Side-chain swaps in a nanobody against a helix-turn-helix regulator

The target is a helix-turn-helix transcriptional regulator from Roseobacteraceae, possibly just one domain of it.

Target: MCRCTFAEMKEFAMQAKTYSIDEFCSVFGLSRSSYYRLRKAGAGPRVAKIGGRVVVPAAVADKWLAQRTEAST

Starting nanobody, numbered sequentially along the chain: QVQLVESGGGLVQAGGSLRLSCAASGYTDGLIAMGWYRQAPGKERELVAGILVYEPKTYYADSVKGRFTISRDNAKNTVYLQMNSLKPEDTAVYYCAALDVDEGLKLYWGQGTQVTVSS

Co-folded model of the target and the binder:
């Protein structure tokens, strides 16, 4: 009889804030067309699939933006 | 791919303390949560403590609340488990785990570090 250890961490982690694709675009100042262009180029944020929905965890979105922001000297 | 490297296990007397460390490396841009599991001989692996990567939310199993503290160093992608007031019942292999959205949600494991609490 095997416990699913993945389920415990997943349940905890899903308390993290997520964005729908529409929310992500709104918060990060992107048009839907700009988002899909980034996705096609392989430059969009990583996403999670939850129950058939595609979401961007807020932590992932913030890291994605940080990676695309030029650092000041 | 995320690699997890654990350290800090050992032998300690009941009532003592240990601090476990887990450093995450590799492609970590999808990391959303980290934590510690433990597995005692003859028992199933259980989640002991968890922490969200970018939010001040933590989880503790009831058996360790008030004694264990999970914390995270954002600059180093390192998670710590401070274990105080240790009991023989805390004896187990402790595993670092990290949840990443890579490939749809994937749980990565460290190699495990033995903690032994003698009475």
């Amino acid at each position: 009889m095997c416990r699913c250890t993945f389920a415990e961490m997943k349940e905890f982690a899903m308390q993290a804030k997520t964005y729908s694709i529409d929310e992500f675009c709104s918060v990060f100042g992107l048009s839907r067309s700009s988002y899909y262009r980034l996705r096609k180029a392989g430059a969009g944020p990583r996403v999670a699939k939850i129950g058939g929905r595609v979401v961007v965890p807020a932590a992932v979105a913030d890291k994605w933006l940080a990676q695309r922001t030029e650092a000041s000297t | 791919q995320v690699q997890l490297v654990e350290s800090g296990g050992g032998l300690v007397q009941a009532g003592g303390s240990l601090r476990l460390s887990c450093a995450a490396s590799g492609y970590t841009d999808g990391l959303i949560a980290m934590g510690w599991y433990r597995q005692a001989p003859g028992k199933e692996r259980e989640l002991v403590a968890g922490i969200l990567v970018y939010e001040p939310k933590t989880y503790y199993a009831d058996s360790v609340k008030g004694r264990f503290t999970i914390s995270r160093d954002n600059a180093k992608n390192t998670v710590y488990l401070q274990m105080n007031s240790l009991k023989p019942e805390d004896t187990a292999v402790y595993y670092c785990a990290a949840l990443d959205v890579d490939e749809g949600l994937k749980l990565y494991w460290g190699q495990g570090t033995q903690v032994t609490v003698s009475s």

All structures and binding outcomes here were computed, and none was measured.

The first design made the swaps D29→E + L107→S. The binder's D29, in CDR1, only grazed the target's R46, V60, K63 and Q67, while L107, in CDR3, rested on target F6 and M9. Predicted affinity hardly moved, so the start remained the current lead. Serine kept the F6 contact but lost M9, suggesting that leucine's full reach was dispensable.

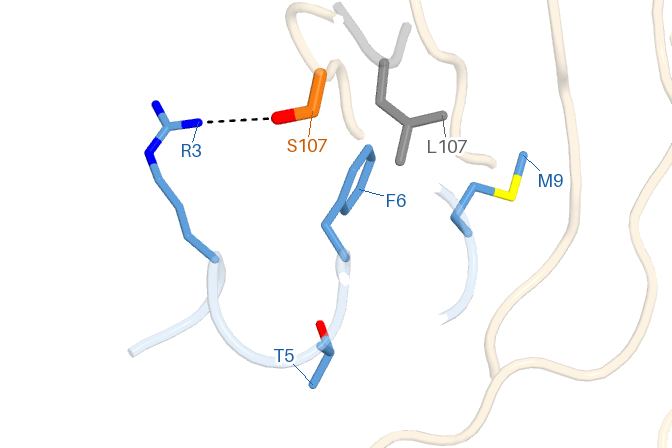
L107→S near target F6 and M9, with the old side chain gray, the new one orange and target residues blue. Throughout, dashed lines are the polar contacts of just the one model drawn; some don't hold up in repeat predictions, and the text doesn't count them.

Y27→F + I51→L changed a CDR1 tyrosine lying against target R46 and a CDR2 isoleucine that brushed target F12. The design ranked about level with the current lead. F27 made no lasting contact and L51 stayed peripheral, so the tyrosine's contact probably contributed little.

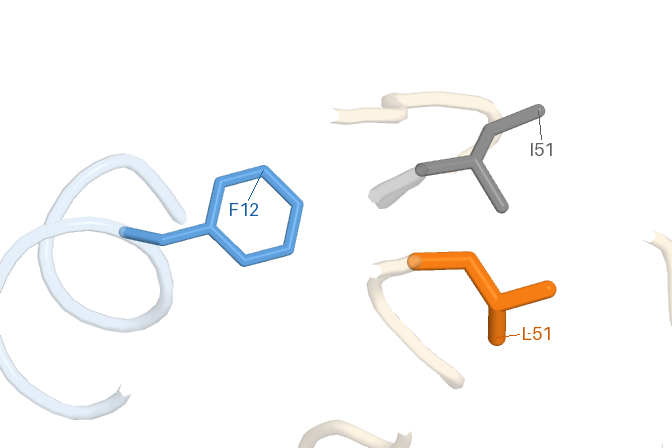
I51→L beside target F12.

L99→D + L107→F replaced two CDR3 leucines, both touching target F6 and M9. The pair was predicted to impair binding, and no reliable pose emerged. Burying a carboxylate against nonpolar side chains is costly, which makes D99 a plausible cause, though the larger F107 may have contributed.

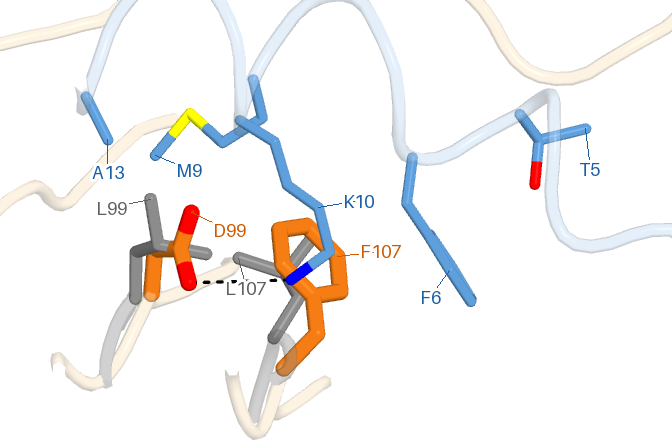
L99→D + L107→F near target F6, M9 and K10.

In CDR2, L52→S + K57→R altered a leucine seated on target F12 and A16 and a lysine at the fringe of F12 and Q15. The design ranked worse. Its pose was too uncertain to interpret, but a small polar serine would presumably cover that nonpolar surface poorly.

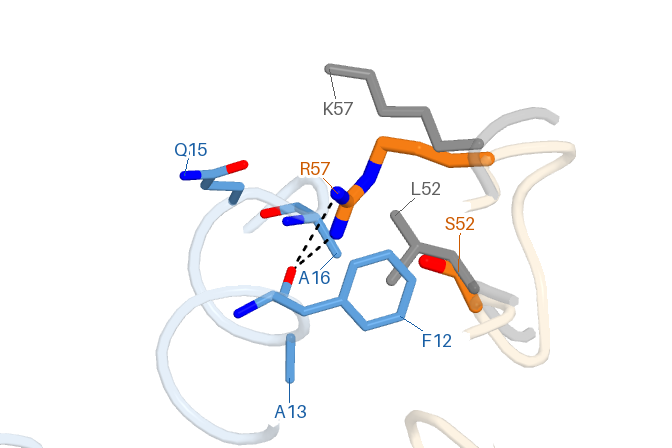
L52→S + K57→R near target F12, Q15 and A16.

L31→V + L52→Y changed the same leucine on target F12 and A16, along with a CDR1 leucine that had no stable target contact. Predicted affinity decreased, again without a trustworthy pose. Tyrosine may have been too bulky for the space at 52.

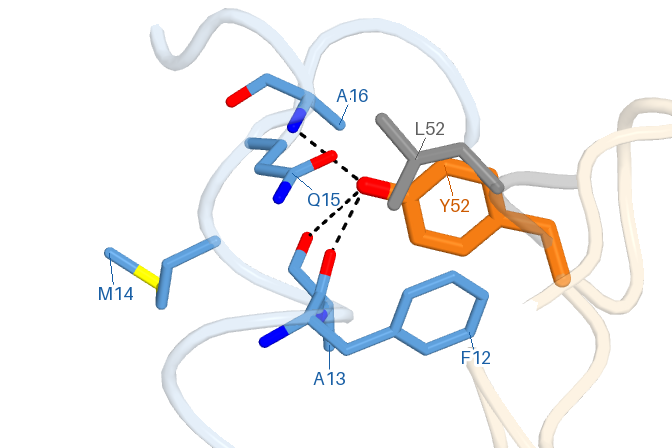
L52→Y near target F12, A13 and A16.

Y54→A + V101→W exchanged a CDR2 tyrosine on target A59 and K63 and a CDR3 valine on target A48, P57 and V60. The modelled interaction stayed about as strong. A54 kept only A59, while W101 left V60 and spread onto T18, I50 and V55. Either both swaps were tolerated or a gain offset a loss.

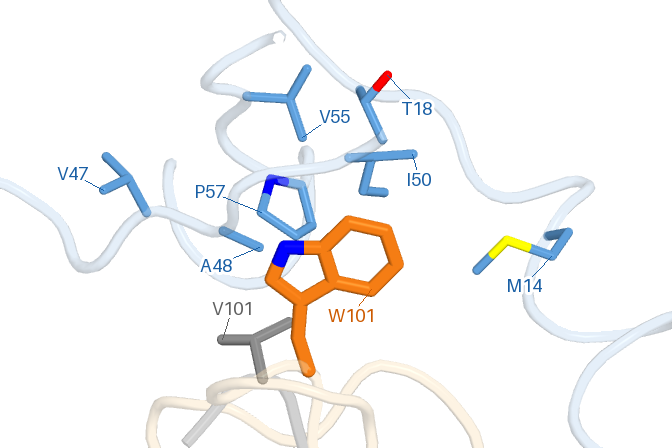
V101→W among target T18, A48, I50, V55 and P57.

L31→V + L107→I involved the noncontacting CDR1 leucine and the CDR3 leucine on target F6 and M9. The ranking was essentially unchanged. V31 stayed off the interface, and I107 retained only F6. That valine was tolerated here points to Y52 as the likelier problem in the earlier pairing.

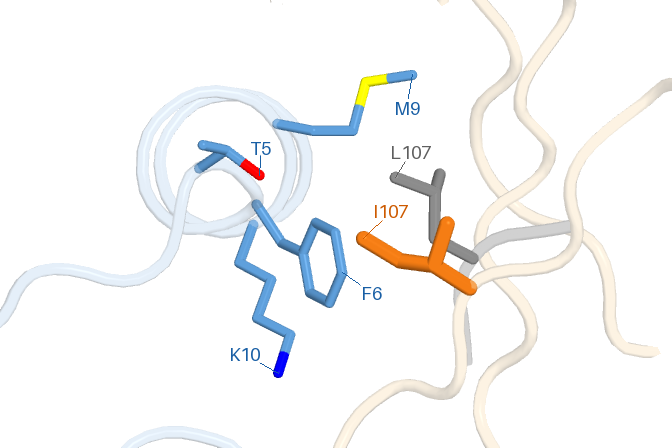
L107→I near target F6 and M9.

L52→I + L99→F modified the leucine on target F12 and A16 and the one on target F6 and M9. This design was expected to bind much like the current lead. I52 added A13, and F99 shifted onto M9, K10 and A13. Both sites apparently accepted another hydrophobic side chain.

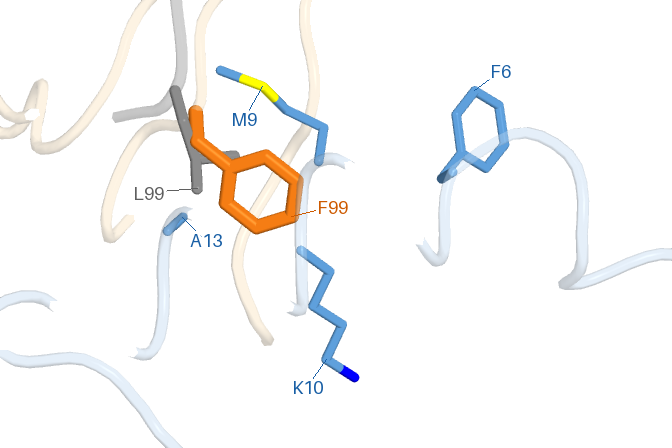
L99→F near target F6, M9, K10 and A13.

Y27→T + D102→G removed the tyrosine against target R46 and a CDR3 aspartate that formed a salt bridge with the same arginine. Predicted affinity held roughly steady. T27 only skimmed R46, and G102 only V47. The bridge seemed expendable, perhaps because exposed ion pairs compete with water.

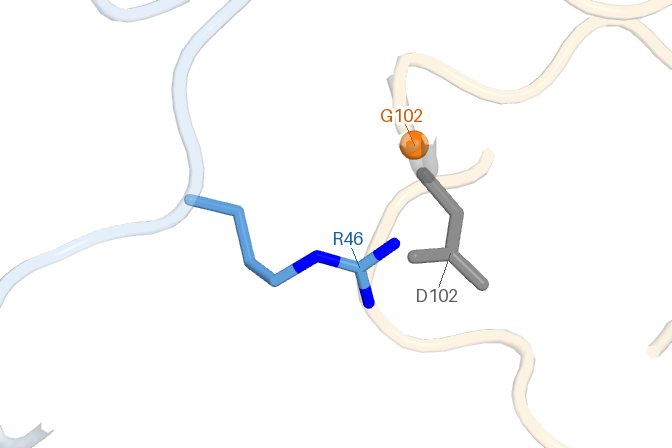
D102→G near target R46.

D102→E + L107→S lengthened the acid paired with target R46 and shortened the leucine on target F6 and M9. The design ranked about the same. E102 kept the bridge and also lay against R46, the binder's D100 gained a bridge to it, and S107 held F6. Extra ion pairing brought no evident net benefit.

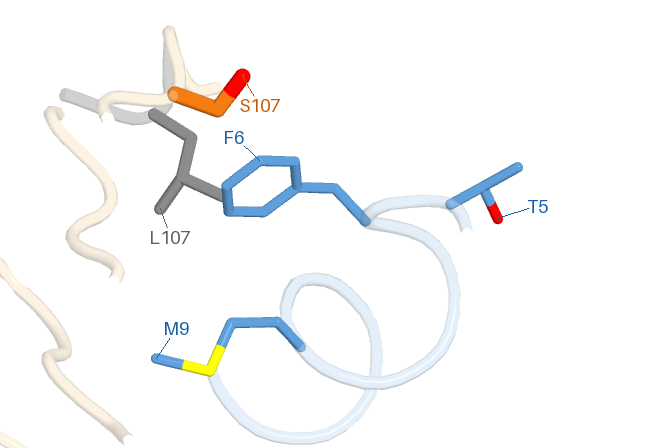
L107→S near target T5, F6 and M9.

K57→I + V101→L changed the lysine skirting target F12 and Q15 and the valine on target A48, P57 and V60. The modelled interaction got stronger, and this design became the current lead. I57 settled against Q15, while L101 kept valine's partners and added R46 and V47. Target R46 also traded the binder's D102 for T28, D29 and D100. Fuller packing may explain the gain, but neither swap was tested alone.

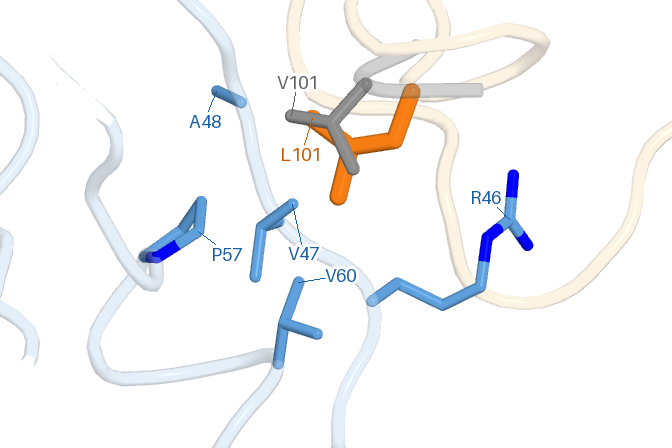
V101→L among target R46, V47, A48, P57 and V60.

Next came Y27→D + Y54→R. In the current lead, Y27 had no persistent contact, while Y54 touched target A59 and K63 and hydrogen-bonded to the latter. The design was expected to be a much stronger binder and took over as the current lead. D27 formed a salt bridge with target R46, which released the binder's T28 and D29. R54 lay along target A58, A59 and D62 and bridged to D62. Well-placed complementary charges were the likely reason, though their separate shares are unknown.

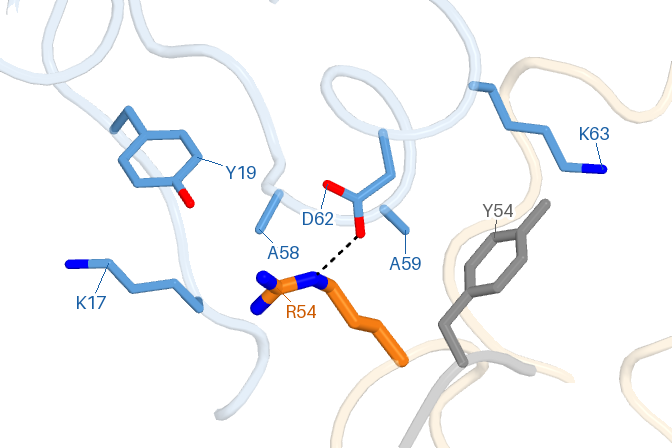
Y54→R near target A58, A59, D62 and K63.

D27→Y + R54→H replaced the residues bridging to target R46 and D62. Predicted affinity decreased sharply. Y27 found no stable partner, and the shorter, mostly neutral H54 kept only A59. Both bridges vanished, supporting their joint importance.

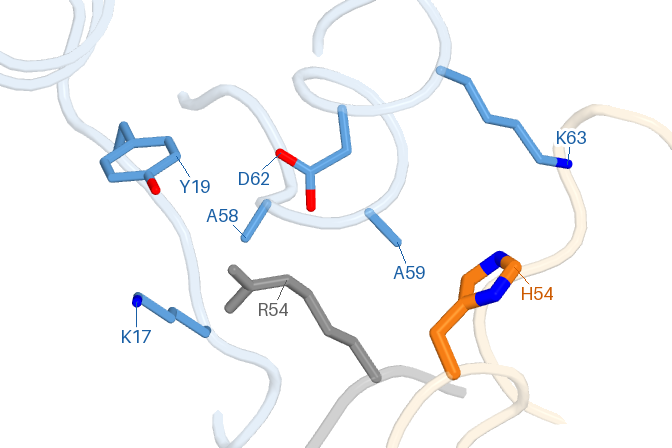
R54→H near target A58, A59 and D62.

D27→H + I51→R changed the aspartate paired with target R46 and the isoleucine that brushed target F12. The design ranked worse. H27 lost the contact, R51 remained marginal, and the binder's L101 lost a backbone hydrogen bond to R46. The binder's D29 picked up a bridge to R46, apparently without compensating, although R51 may have carried its own cost.

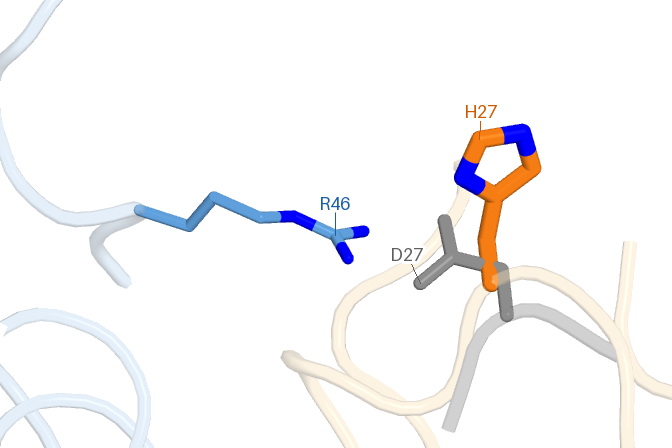
D27→H near target R46.

Y59→F + D100→E altered a CDR2 tyrosine resting on target F12 and a CDR3 aspartate now only just reaching target R46. The modelled interaction got far weaker. F59 still touched F12, and E100 even gained a bridge to R46. Elsewhere, the binder's Y37 lost target M9, and its L47 and L101 lost backbone hydrogen bonds to target E8 and R46. The binder may have shifted, but the local contacts did not explain so large a drop.

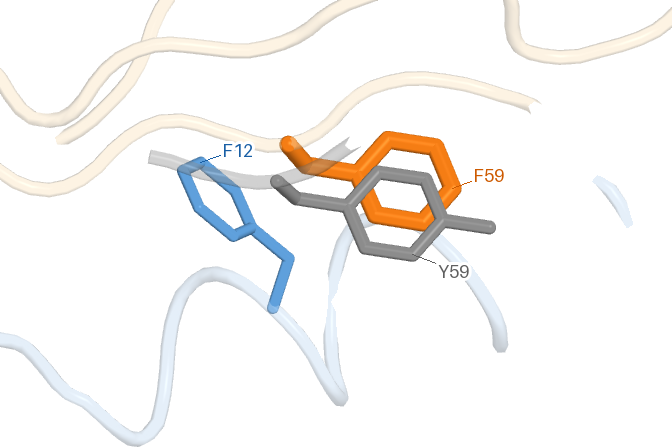
Y59→F beside target F12.

L52→I + D100→W changed a leucine now covering target F12, A13, Q15 and A16, and the aspartate at the edge of target R46. The swaps were predicted to impair binding. I52 lost Q15, and W100 remained at the margin of R46. Since isoleucine had been tolerated earlier, the bulky tryptophan was the likelier cause, though the lead had changed since then.

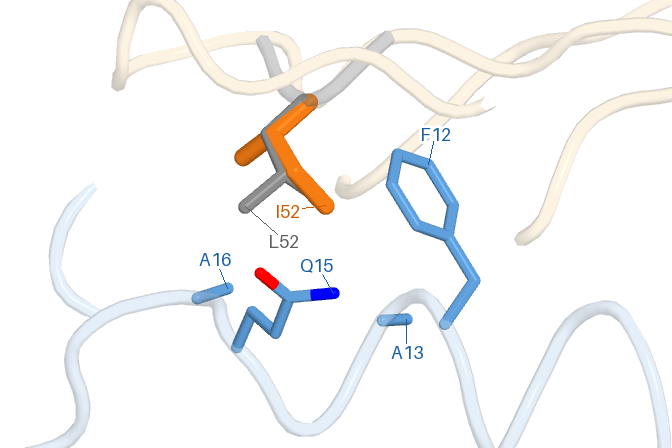
L52→I near target F12, A13, Q15 and A16.

D100→V + D102→G removed two CDR3 aspartates, each in only slight contact with target R46. Predicted affinity increased, making this the current lead. V100 made no consistent contact and G102 stayed peripheral, while the binder's I57 gained target F12. Shedding poorly paired charges may have lowered the cost of stripping away water, or helped the loop settle, but the contacts offered no clear explanation.

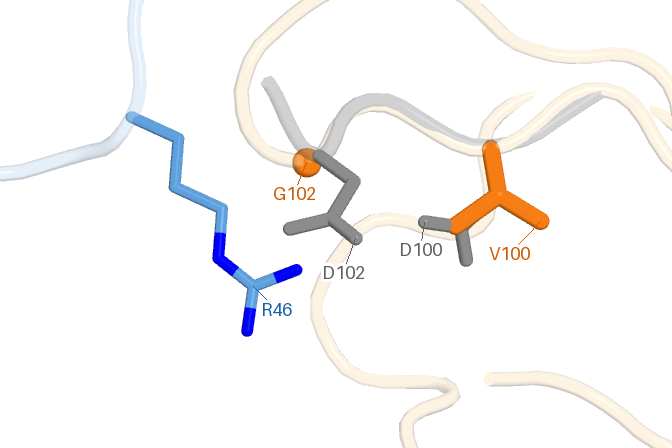
D100→V + D102→G near target R46.

I32→T + L107→F replaced a CDR1 isoleucine on target P57 and the leucine on target F6 and M9. The design ranked far worse. T32 lost P57 and barely reached A16. F107 kept both partners, but the binder's L99 lost target F6. Lost nonpolar cover at 32, crowding at 107, or both could account for this.

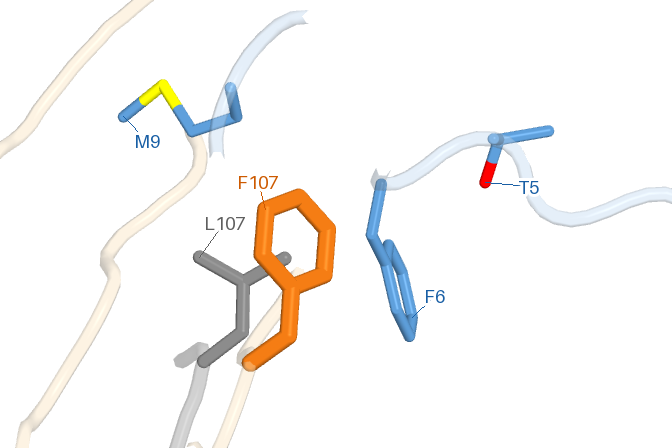
L107→F near target T5, F6 and M9.

The best design overall carried Y27→D + Y54→R + K57→I + D100→V + V101→L + D102→G. It ranked far better than the start, and its interface was predicted with confidence.

Final nanobody: QVQLVESGGGLVQAGGSLRLSCAASGDTDGLIAMGWYRQAPGKERELVAGILVREPITYYADSVKGRFTISRDNAKNTVYLQMNSLKPEDTAVYYCAALVLGEGLKLYWGQGTQVTVSS

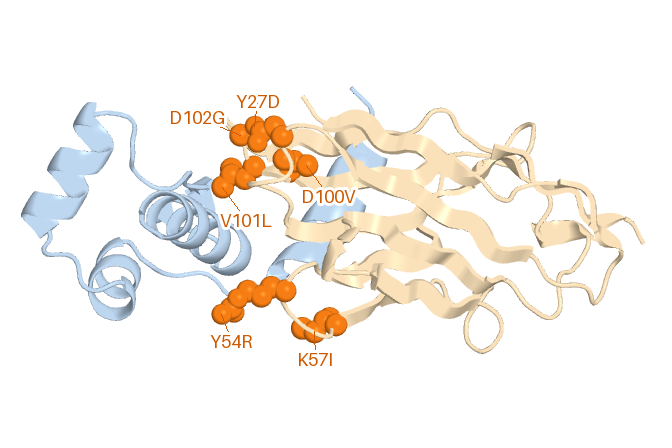
The whole final complex, with the target pale blue, the binder pale orange and side chains that differ from the start as orange spheres.

The predictions favor a largely hydrophobic interface with two well-placed charges. The target's F6 and M9 were covered by the binder's L99 and L107, with L105 adding to F6 and framework Y37, R45 and W109 meeting target T5. The target's F12 to A16 stretch suited a medium aliphatic residue at binder position 52, flanked by I57 and Y59. The surface around target A48, P57 and V60 suited leucine at 101, with I32 also on P57. The favored charges were aspartate at 27, facing target R46, and arginine at 54, facing target D62.

Small, uncharged residues were favored at 100 and 102, and further salt bridges to target R46 were no dependable gain. With the caution that every swap came in a pair, the predictions argue against aspartate at 99, serine or tyrosine at 52, glutamate or tryptophan at 100, phenylalanine at 59 or 107, threonine at 32, and giving up the charges at 27 and 54.